# Minibinder mutants against an Actinokineospora anti-sigma factor

The target was an anti-sigma factor from Actinokineospora.

Target sequence: MSQKDILLYAMRVPLMVSVLRSTRARVRAVLGGFAVQQELSDAVVWVLDTALSSAIGWRRRENRLVTLEAEVALHVDDDSVVLTAVDHFSWTEETLRGRGPDAREWMVVSGFADRVTLTEDSPATFTAVFRRTP

Starting binder: MTKEEIVVIKEYQLEKLDEVINIDFDPEFEQSIMRLLKKKLKKFKKKVKSGKEKETEEIRERYKNIKEGARWFLKENRDSLPDDLIEEVLKALK

Structure prediction before any mutation:
């Protein structure tokens, strides 16, 4: 039994509200192509949308000209879908614990992944793991 | 104005345009989220009532968060949701 991830999708996503709809559609299509259940696909898409919206919101609040793209990757193994997002500025432990901006949404969304972690090295890496079985 | 100030203004104008166009209108996405919340409501309500889980405090907290999230999402997105889905969610919240 392999523990290796299979990379389904990797892209740099512009951090603009105008690309969120197409990003959601693309991720849903990729997951559908790998026969991921629609309910699980919906959860992955929502967590990603929240992370990207949070990154966009941070830039608007700080009014700063910084990196304008996030790196997004989806990996699959036998048991899980793994969403990874990388952005240097947007996510902290306070974000994941629902104590920063967007706290209400993060509090809800984190319950739809089986595990959510943040590596706060430089750059910060947000990781959400979704089990493929009910 | 400096070149950097001009770039910042253009980016602000692009985000302003997105708001005017209402680019986040995506009723399919909103409906999928509401259905996901509804399913989770039913799942955790059953777990809380059964009392069989060892970590009942954690399960109760998750149920509370999902209920609050479902109420919040319904309030924010009611206009984009079908009436029958709204009714099902309200029933699940009771």
């Amino acid at each position: 039994m392999s523990q290796k991830d299979i990379l389904l999708y990797a892209m740099r996503v512009p951090l603009m509200v105008s690309v969120l709809r197409s990003t959601r559609a693309r991720v849903r299509a990729v997951l559908g192509g790998f026969a991921v259940q629609q309910e699980l696909s919906d959860a992955v898409v929502w967590v990603l949308d929240t992370a990207l919206s949070s990154a966009i919101g941070w830039r608007r609040r700080e009014n700063r000209l910084v990196t304008l793209e996030a790196e997004v990757a989806l990996h699959v193994d036998d048991d899980s879908v793994v969403l990874t997002a990388v952005d240097h500025f947007s996510w902290t432990e306070e974000t994941l614990r629902g104590r920063g901006p967007d706290a209400r949404e993060w509090m809800v969304v984190s319950g739809f992944a089986d595990r959510v972690t943040l590596t706060e090295d430089s750059p910060a890496t947000f990781t959400a793991v979704f089990r493929r079985t009910p | 104005m400096t070149k950097e100030e001009i770039v910042v203004i253009k980016e602000y104008q692009l985000e302003k345009l997105d708001e005017v166009i209402n680019i986040d209108f995506d009723p399919e996405f909103e409906q999928s989220i509401m259905r996901l919340l509804k399913k989770k409501l039913k799942k955790f309500k059953k777990k809380v009532k059964s009392g069989k889980e060892k970590e009942t405090e954690e399960i109760r907290e998750r149920y509370k968060n999902i209920k609050e999230g479902a109420r919040w999402f319904l309030k924010e997105n009611r206009d984009s949701l079908p009436d029958d889905l709204i009714e099902e969610v309200l029933k699940a919240l009771k």

All structures and effects below came from comparing computed predictions, and none was measured.

## Binder helix 2 and the surface around target W46

The first mutant combined F29T, I33L and L37E in binder helix 2. All three original residues touched target W46; F29 also met target R24, V45 and D49, and L37 met target F112. Predicted binding was greatly reduced, and the starting design remained the current lead. The mutant could not be placed reliably. Losing an aromatic ring and putting a charge against a hydrophobic patch were both plausible causes.

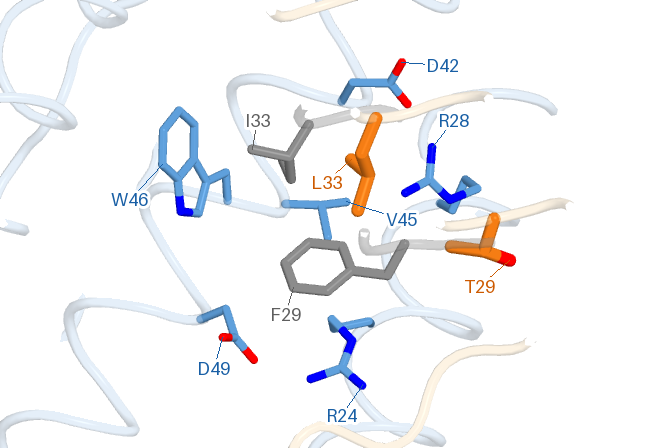
F29T and I33L overlaid on the earlier pose near target R24, V45 and W46, with old side chains gray, new ones orange and target residues blue. Each close-up shows one of several predicted models, with close polar atoms joined by dashes; only those that persist from model to model count as bonds in the text.

S32G removed a helix 2 side chain that rested against target D42. The mutant was predicted to bind more tightly and became the current lead. Glycine only grazed D42, and the binder shifted: I33 reached target D42 and F112, and L37 reached target V108, while D26 and F29 gave up some packing. The missing side chain may have let the helix settle more comfortably.

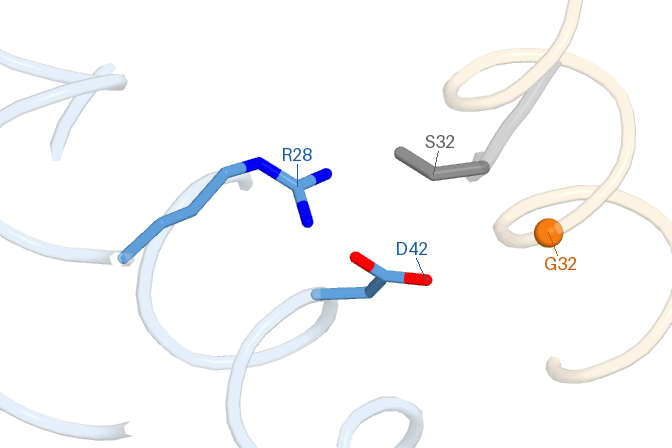
S32G beside target R28 and D42.

K39Y replaced a helix 2 lysine that lay against target E39 and formed a salt bridge with it. The mutation was expected to reduce affinity and was not kept. The tyrosine found no lasting partner, although binder R62 gained a salt bridge to target D114 in the shifted pose. That gain apparently did not repay the lost lysine contact in this background.

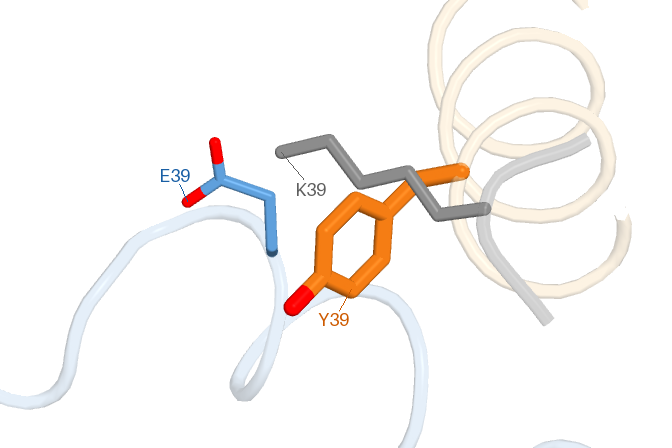
K39Y beside target E39.

F29Y added a hydroxyl to the binder ring that sat against target R28, V45 and W46. It was predicted to be severely damaging and was dropped. No dependable binding mode emerged. The site may have lacked either room for the hydroxyl or a hydrogen-bond partner to offset burying it.

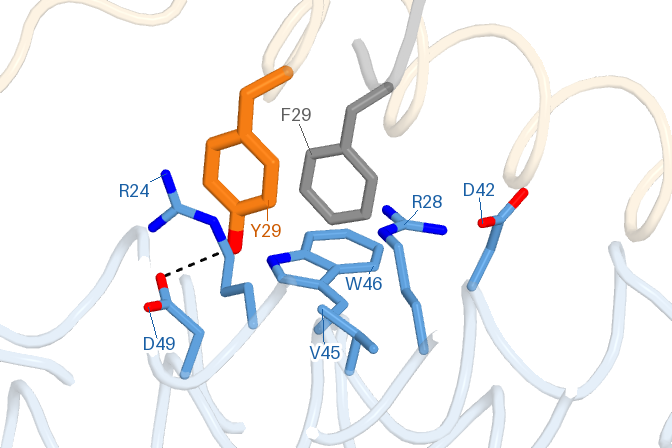
F29Y among target R24, R28, V45, W46 and D49.

The next mutant paired E19R, at a helix 1 position without steady target contact, with K39Y, which again removed the salt bridge to target E39. The predicted loss was large, and the current lead stood. The complex was too uncertain to interpret, so contacts could not show what the arginine added to the effect of K39Y.

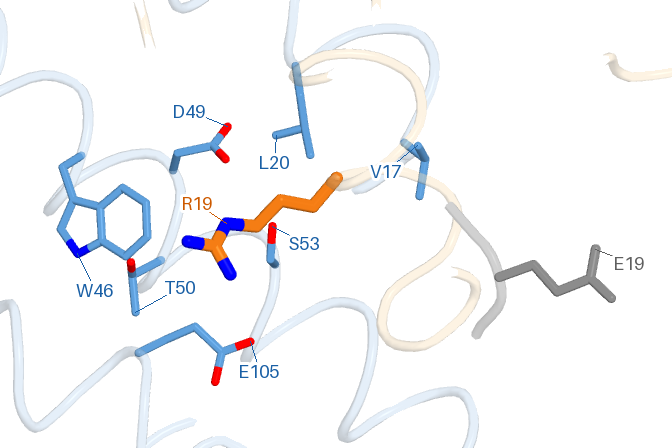
E19R overlaid on the earlier pose near target L20, D49 and S53.

K40P changed a helix 2 lysine that leaned on target G111 and F112. This mutant was predicted to bind far more weakly and was set aside. Proline only brushed F112. As the binder moved, E28 gained a salt bridge to target R28, but I33 and L37 lost their recently acquired packing. Proline lacks a backbone amide hydrogen and probably distorted the helix, besides offering less reach than lysine.

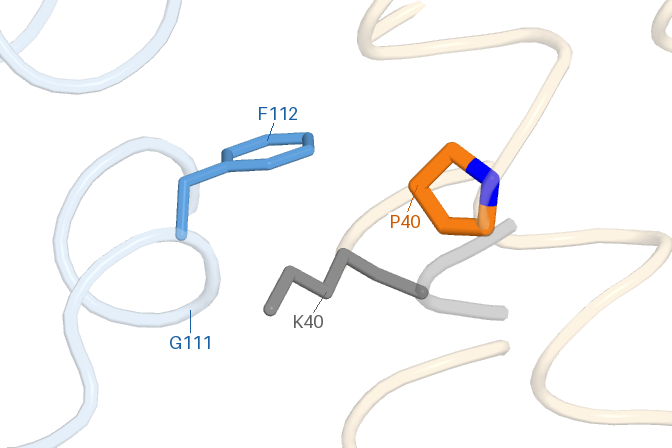
K40P beside target G111 and F112.

## Binder helices 1 and 3

L14Q, E19R and G69V were introduced together. Binder L14 and E19 had no persistent target partners, while G69 in helix 3 lightly touched target R104 and V108. Predicted binding was improved, and all three were carried forward. Q14 and R19 stayed unengaged, but V69 nestled against target W46, M107 and V108. The pose shifted, pairing binder E28 with target R28 and returning F29 to target D49, while I33 and L37 lost some packing. Valine filling a hydrophobic gap was the likeliest explanation, though it was never tested alone.

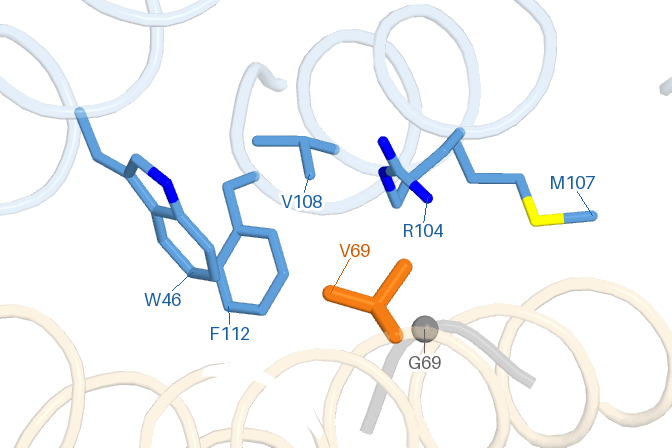
G69V among target W46, R104, M107, V108 and F112.

## Around target D42, F112 and R60

I23L and R35E came next. Binder I23 had no steady contact, whereas R35 in helix 2 lay against target Q38 and formed a salt bridge with target D42. The pair was expected to reduce affinity and was discarded. Neither new residue engaged the target, and the pose moved. Reversing the charge beside an aspartate probably turned attraction into repulsion, although I23L could have contributed.

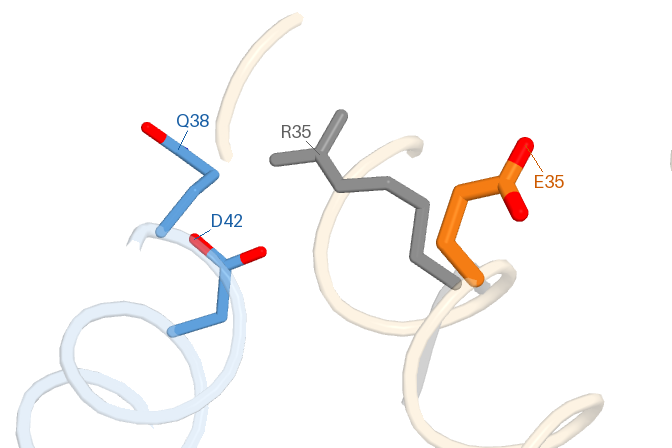
R35E near target Q38 and D42.

D18I, L36I and R62K altered all three binder helices. D18 had formed a salt bridge with target R60, L36 had touched target D42, A43, W46 and F112, and R62 had hydrogen-bonded to the backbone of target G111. Predicted binding was sharply reduced, and none was kept. I18 and K62 had no stable partners, I36 no longer reached W46, and binder E68 left target M107. With several interactions lost together, the cost could not be assigned to one mutation.

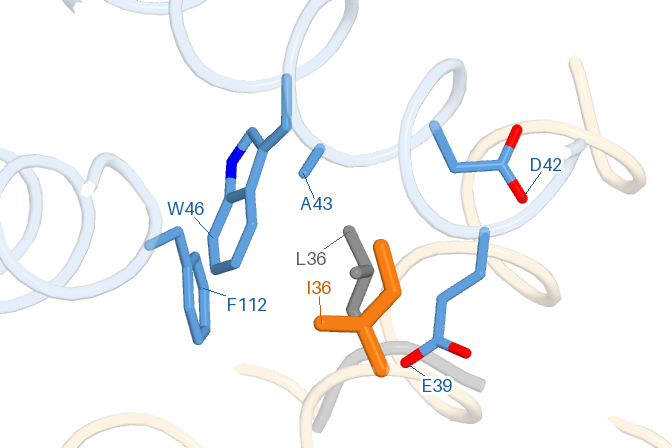
L36I among target D42, A43, W46 and F112.

I23V, at a binder position without steady contact, accompanied L36N, which replaced the leucine seated against target D42, A43, W46 and F112. The result was a large predicted loss, leaving the current lead in place. The binder had no reliable placement. Asparagine is close to leucine in shape, but its polar amide was probably ill suited to this largely hydrophobic site.

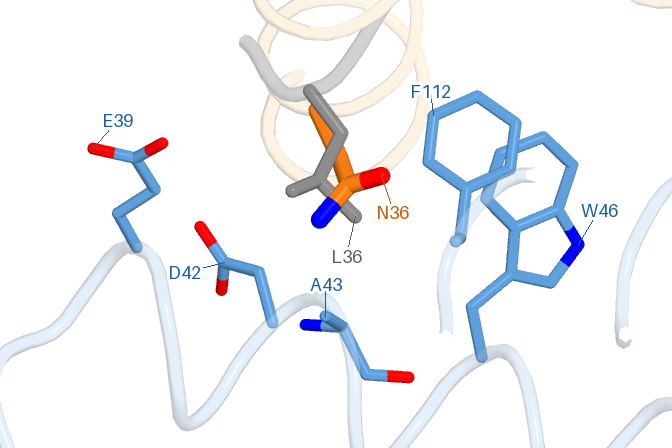
L36N overlaid on the earlier pose near target D42, A43, W46 and F112.

D18W exchanged the helix 1 aspartate that paired with target R60 for a bulky aromatic residue. Predicted binding was essentially unchanged, and the mutation was not adopted. Tryptophan made no lasting contact. The salt bridge therefore seemed dispensable, suggesting that the earlier loss with D18I owed more to L36I, R62K or both.

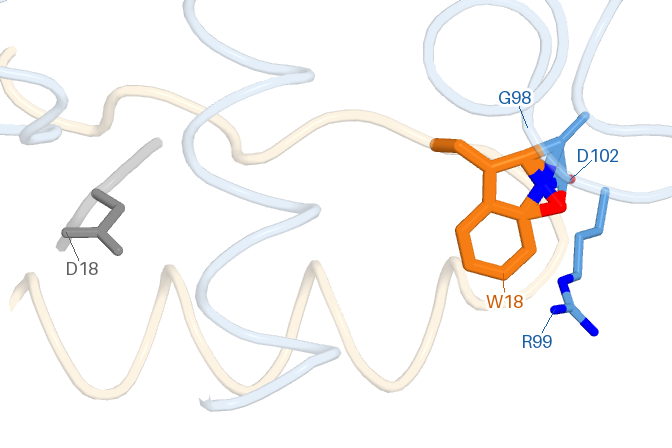
D18W, with the old binder overlaid on the new pose, near target G98, R99 and D102.

I9L changed a helix 1 residue with no steady partner, and G32S restored serine where glycine had skimmed target D42. The mutant was predicted to bind more weakly and was not retained. Serine touched D42 and hydrogen-bonded to it, but the binder shifted. Despite new helix 1 contacts, F25 lost a backbone hydrogen bond to target R21, D26 its salt bridge to target R24, and E28 its packing against target R28. Together with S32G, this suggested that space at position 32 was worth more than a hydrogen bond.

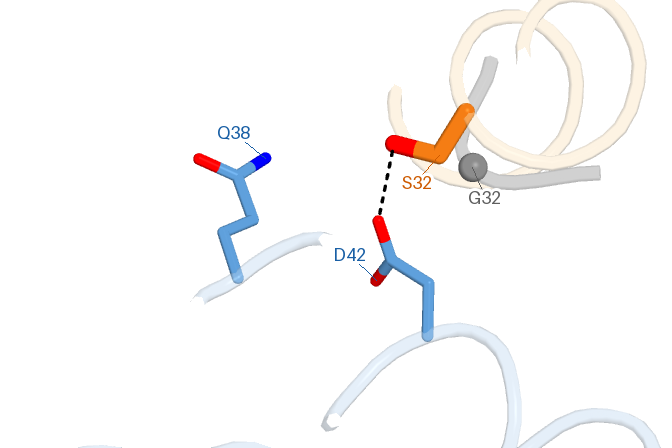
G32S beside target Q38 and D42.

## The target's arginine-rich helix and neighboring hydrophobic patch

F29L and G32L replaced the binder ring touching target R24, V45, W46 and D49 and the glycine next to target D42. The combination was predicted to be highly damaging and was dropped. No trustworthy pose was obtained. Leucine may have covered too little surface at position 29 while crowding position 32.

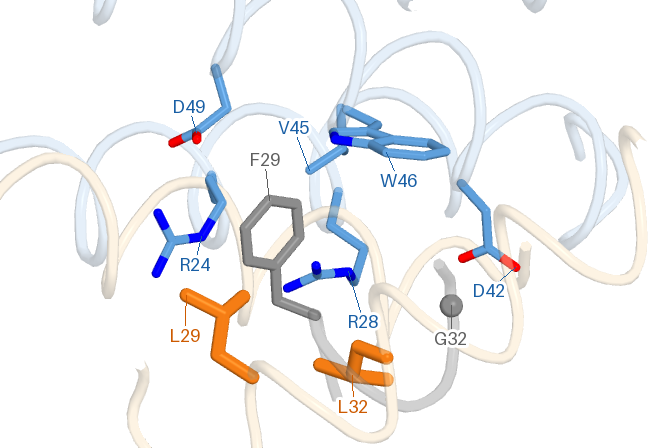
F29L and G32L overlaid on the earlier pose near target R24, D42, V45 and W46.

N22Q, R35N and L37F followed. Binder N22 had hydrogen-bonded to target R24, R35 had engaged target Q38 and D42, and L37 had rested on target W46 and F112. Predicted binding was reduced, so the current lead stayed. Q22 and N35 lost their partners, while F37 kept the leucine's contacts and added target V108. In the shifted pose, binder E68 and V69 left target M107. These losses apparently outweighed the added packing and new backbone-directed hydrogen bonds elsewhere.

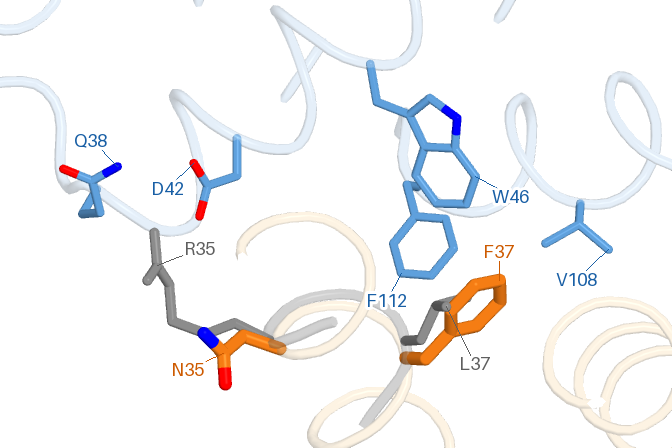
L37F and R35N near target Q38, D42, W46, V108 and F112.

Another mutant carried F25N, E28K and F29L. The backbone of binder F25 had hydrogen-bonded to target R21, E28 had paired with target R28, and F29 had spanned target R24, V45, W46 and D49. It was expected to reduce affinity greatly and was rejected. N25 scarcely reached R21, K28 had no partner, and L29 retained only V45. Binder R35 also lost its hold on target Q38 and D42. Charge repulsion and a smaller hydrophobic anchor probably acted together.

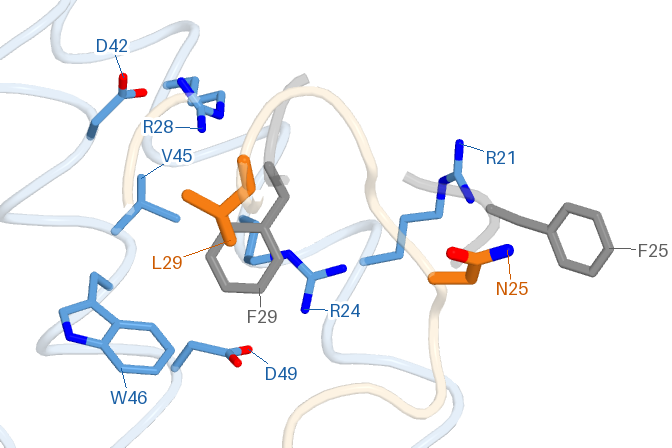
F29L and F25N near target R21, R24, V45 and W46.

F29V shrank that same binder anchor, while V69Y enlarged the helix 3 valine touching target W46, M107 and V108. There was a predicted loss, and neither was kept. V29 made only glancing contact with target R24, R28 and V45. Y69 held W46 and V108 and reached target R104 and E105, but lost M107. The penalty was milder than in other F29 mutants, so tyrosine may have partly compensated, although its effect was not isolated.

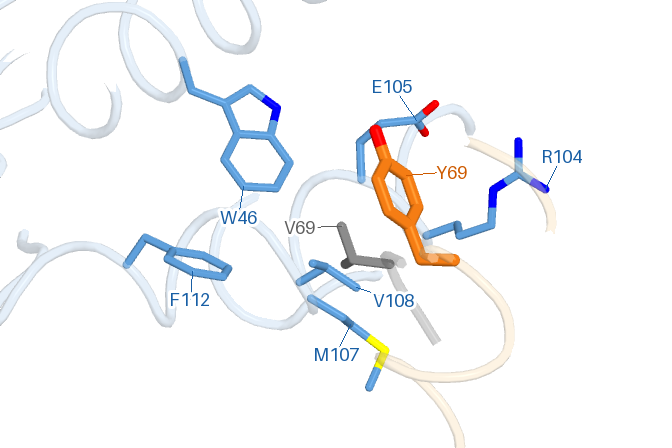
V69Y among target W46, R104, E105, M107 and V108.

## The edges of the interface

K39Y was combined with N65I. Binder K39 still formed its salt bridge with target E39, and N65 in helix 3 only just reached target M107. The pair was expected to enhance affinity and became the current lead. Y39 lay against E39, and I65 packed against M107. Binder K43 also met target P134, while R62 added packing with target G111 and a hydrogen bond to the backbone of target A113. Isoleucine plausibly suited methionine better than asparagine had. Since K39Y alone had been unfavorable, N65I was the likelier contributor, but the background had changed and the tyrosine now made contact.

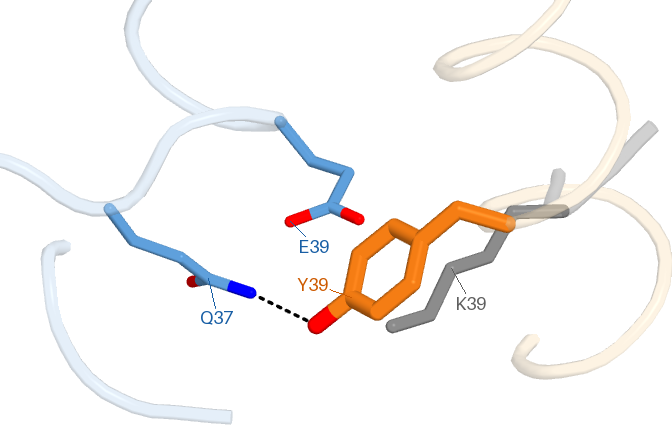
K39Y near target Q37 and E39.

N22D changed a helix 1 residue that now lightly touched target L20, R21 and R24, and R60K changed a binder helix 3 residue without steady contact. The pair was predicted to be tolerated, with no clear gain, and was not carried forward. D22 touched target V17, hydrogen-bonded to the R21 backbone and formed a salt bridge with R24, but sat near target D49. Binder R19 engaged target D49 and S53 while approaching R24, and K60 stayed unengaged. The new attractions may have been canceled by the like charges brought together.

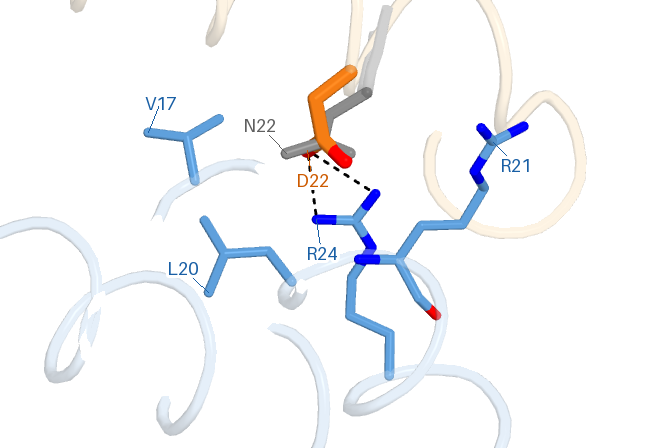
N22D near target V17, L20, R21 and R24.

## What this target wants from a binder

The best design overall carried L14Q, E19R, S32G, K39Y, N65I and G69V. It was predicted to bind far more tightly than the starting binder, with a confidently modeled interface.

Final binder: MTKEEIVVIKEYQQEKLDRVINIDFDPEFEQGIMRLLKYKLKKFKKKVKSGKEKETEEIRERYKIIKEVARWFLKENRDSLPDDLIEEVLKALK

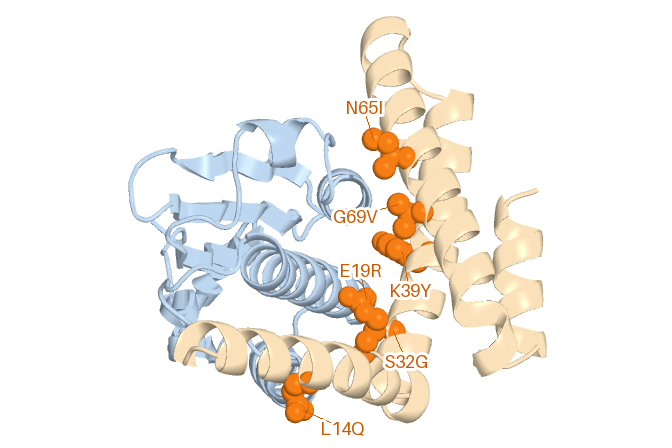
The final complex, with the target pale blue, the binder pale orange and side chains that differ from the start as orange spheres.

The predictions favored a hydrophobic face over target W46 and F112, built from binder F29, I33, L36 and L37. Phenylalanine at 29 and leucine at 36 fared better than every mutant that replaced them, although only F29Y was tested alone. Glycine was preferred at 32, opposite target D42. On helix 3, the favored designs extended this face toward target M107 and V108 with aliphatic residues at 65 and 69.

Around that core, the predictions favored complementary charges: binder D26 and E28 against target R24 and R28, R35 against target D42, and R62 against target D114 and the nearby backbone. Binder position 18 appeared permissive, and the preference at 39 seemed to depend on context. The predictions argued against polar residues in the core, proline at 40, bulk at 32 and charge reversals at 28 or 35, and offered little reward for salt bridges that also drew like charges together.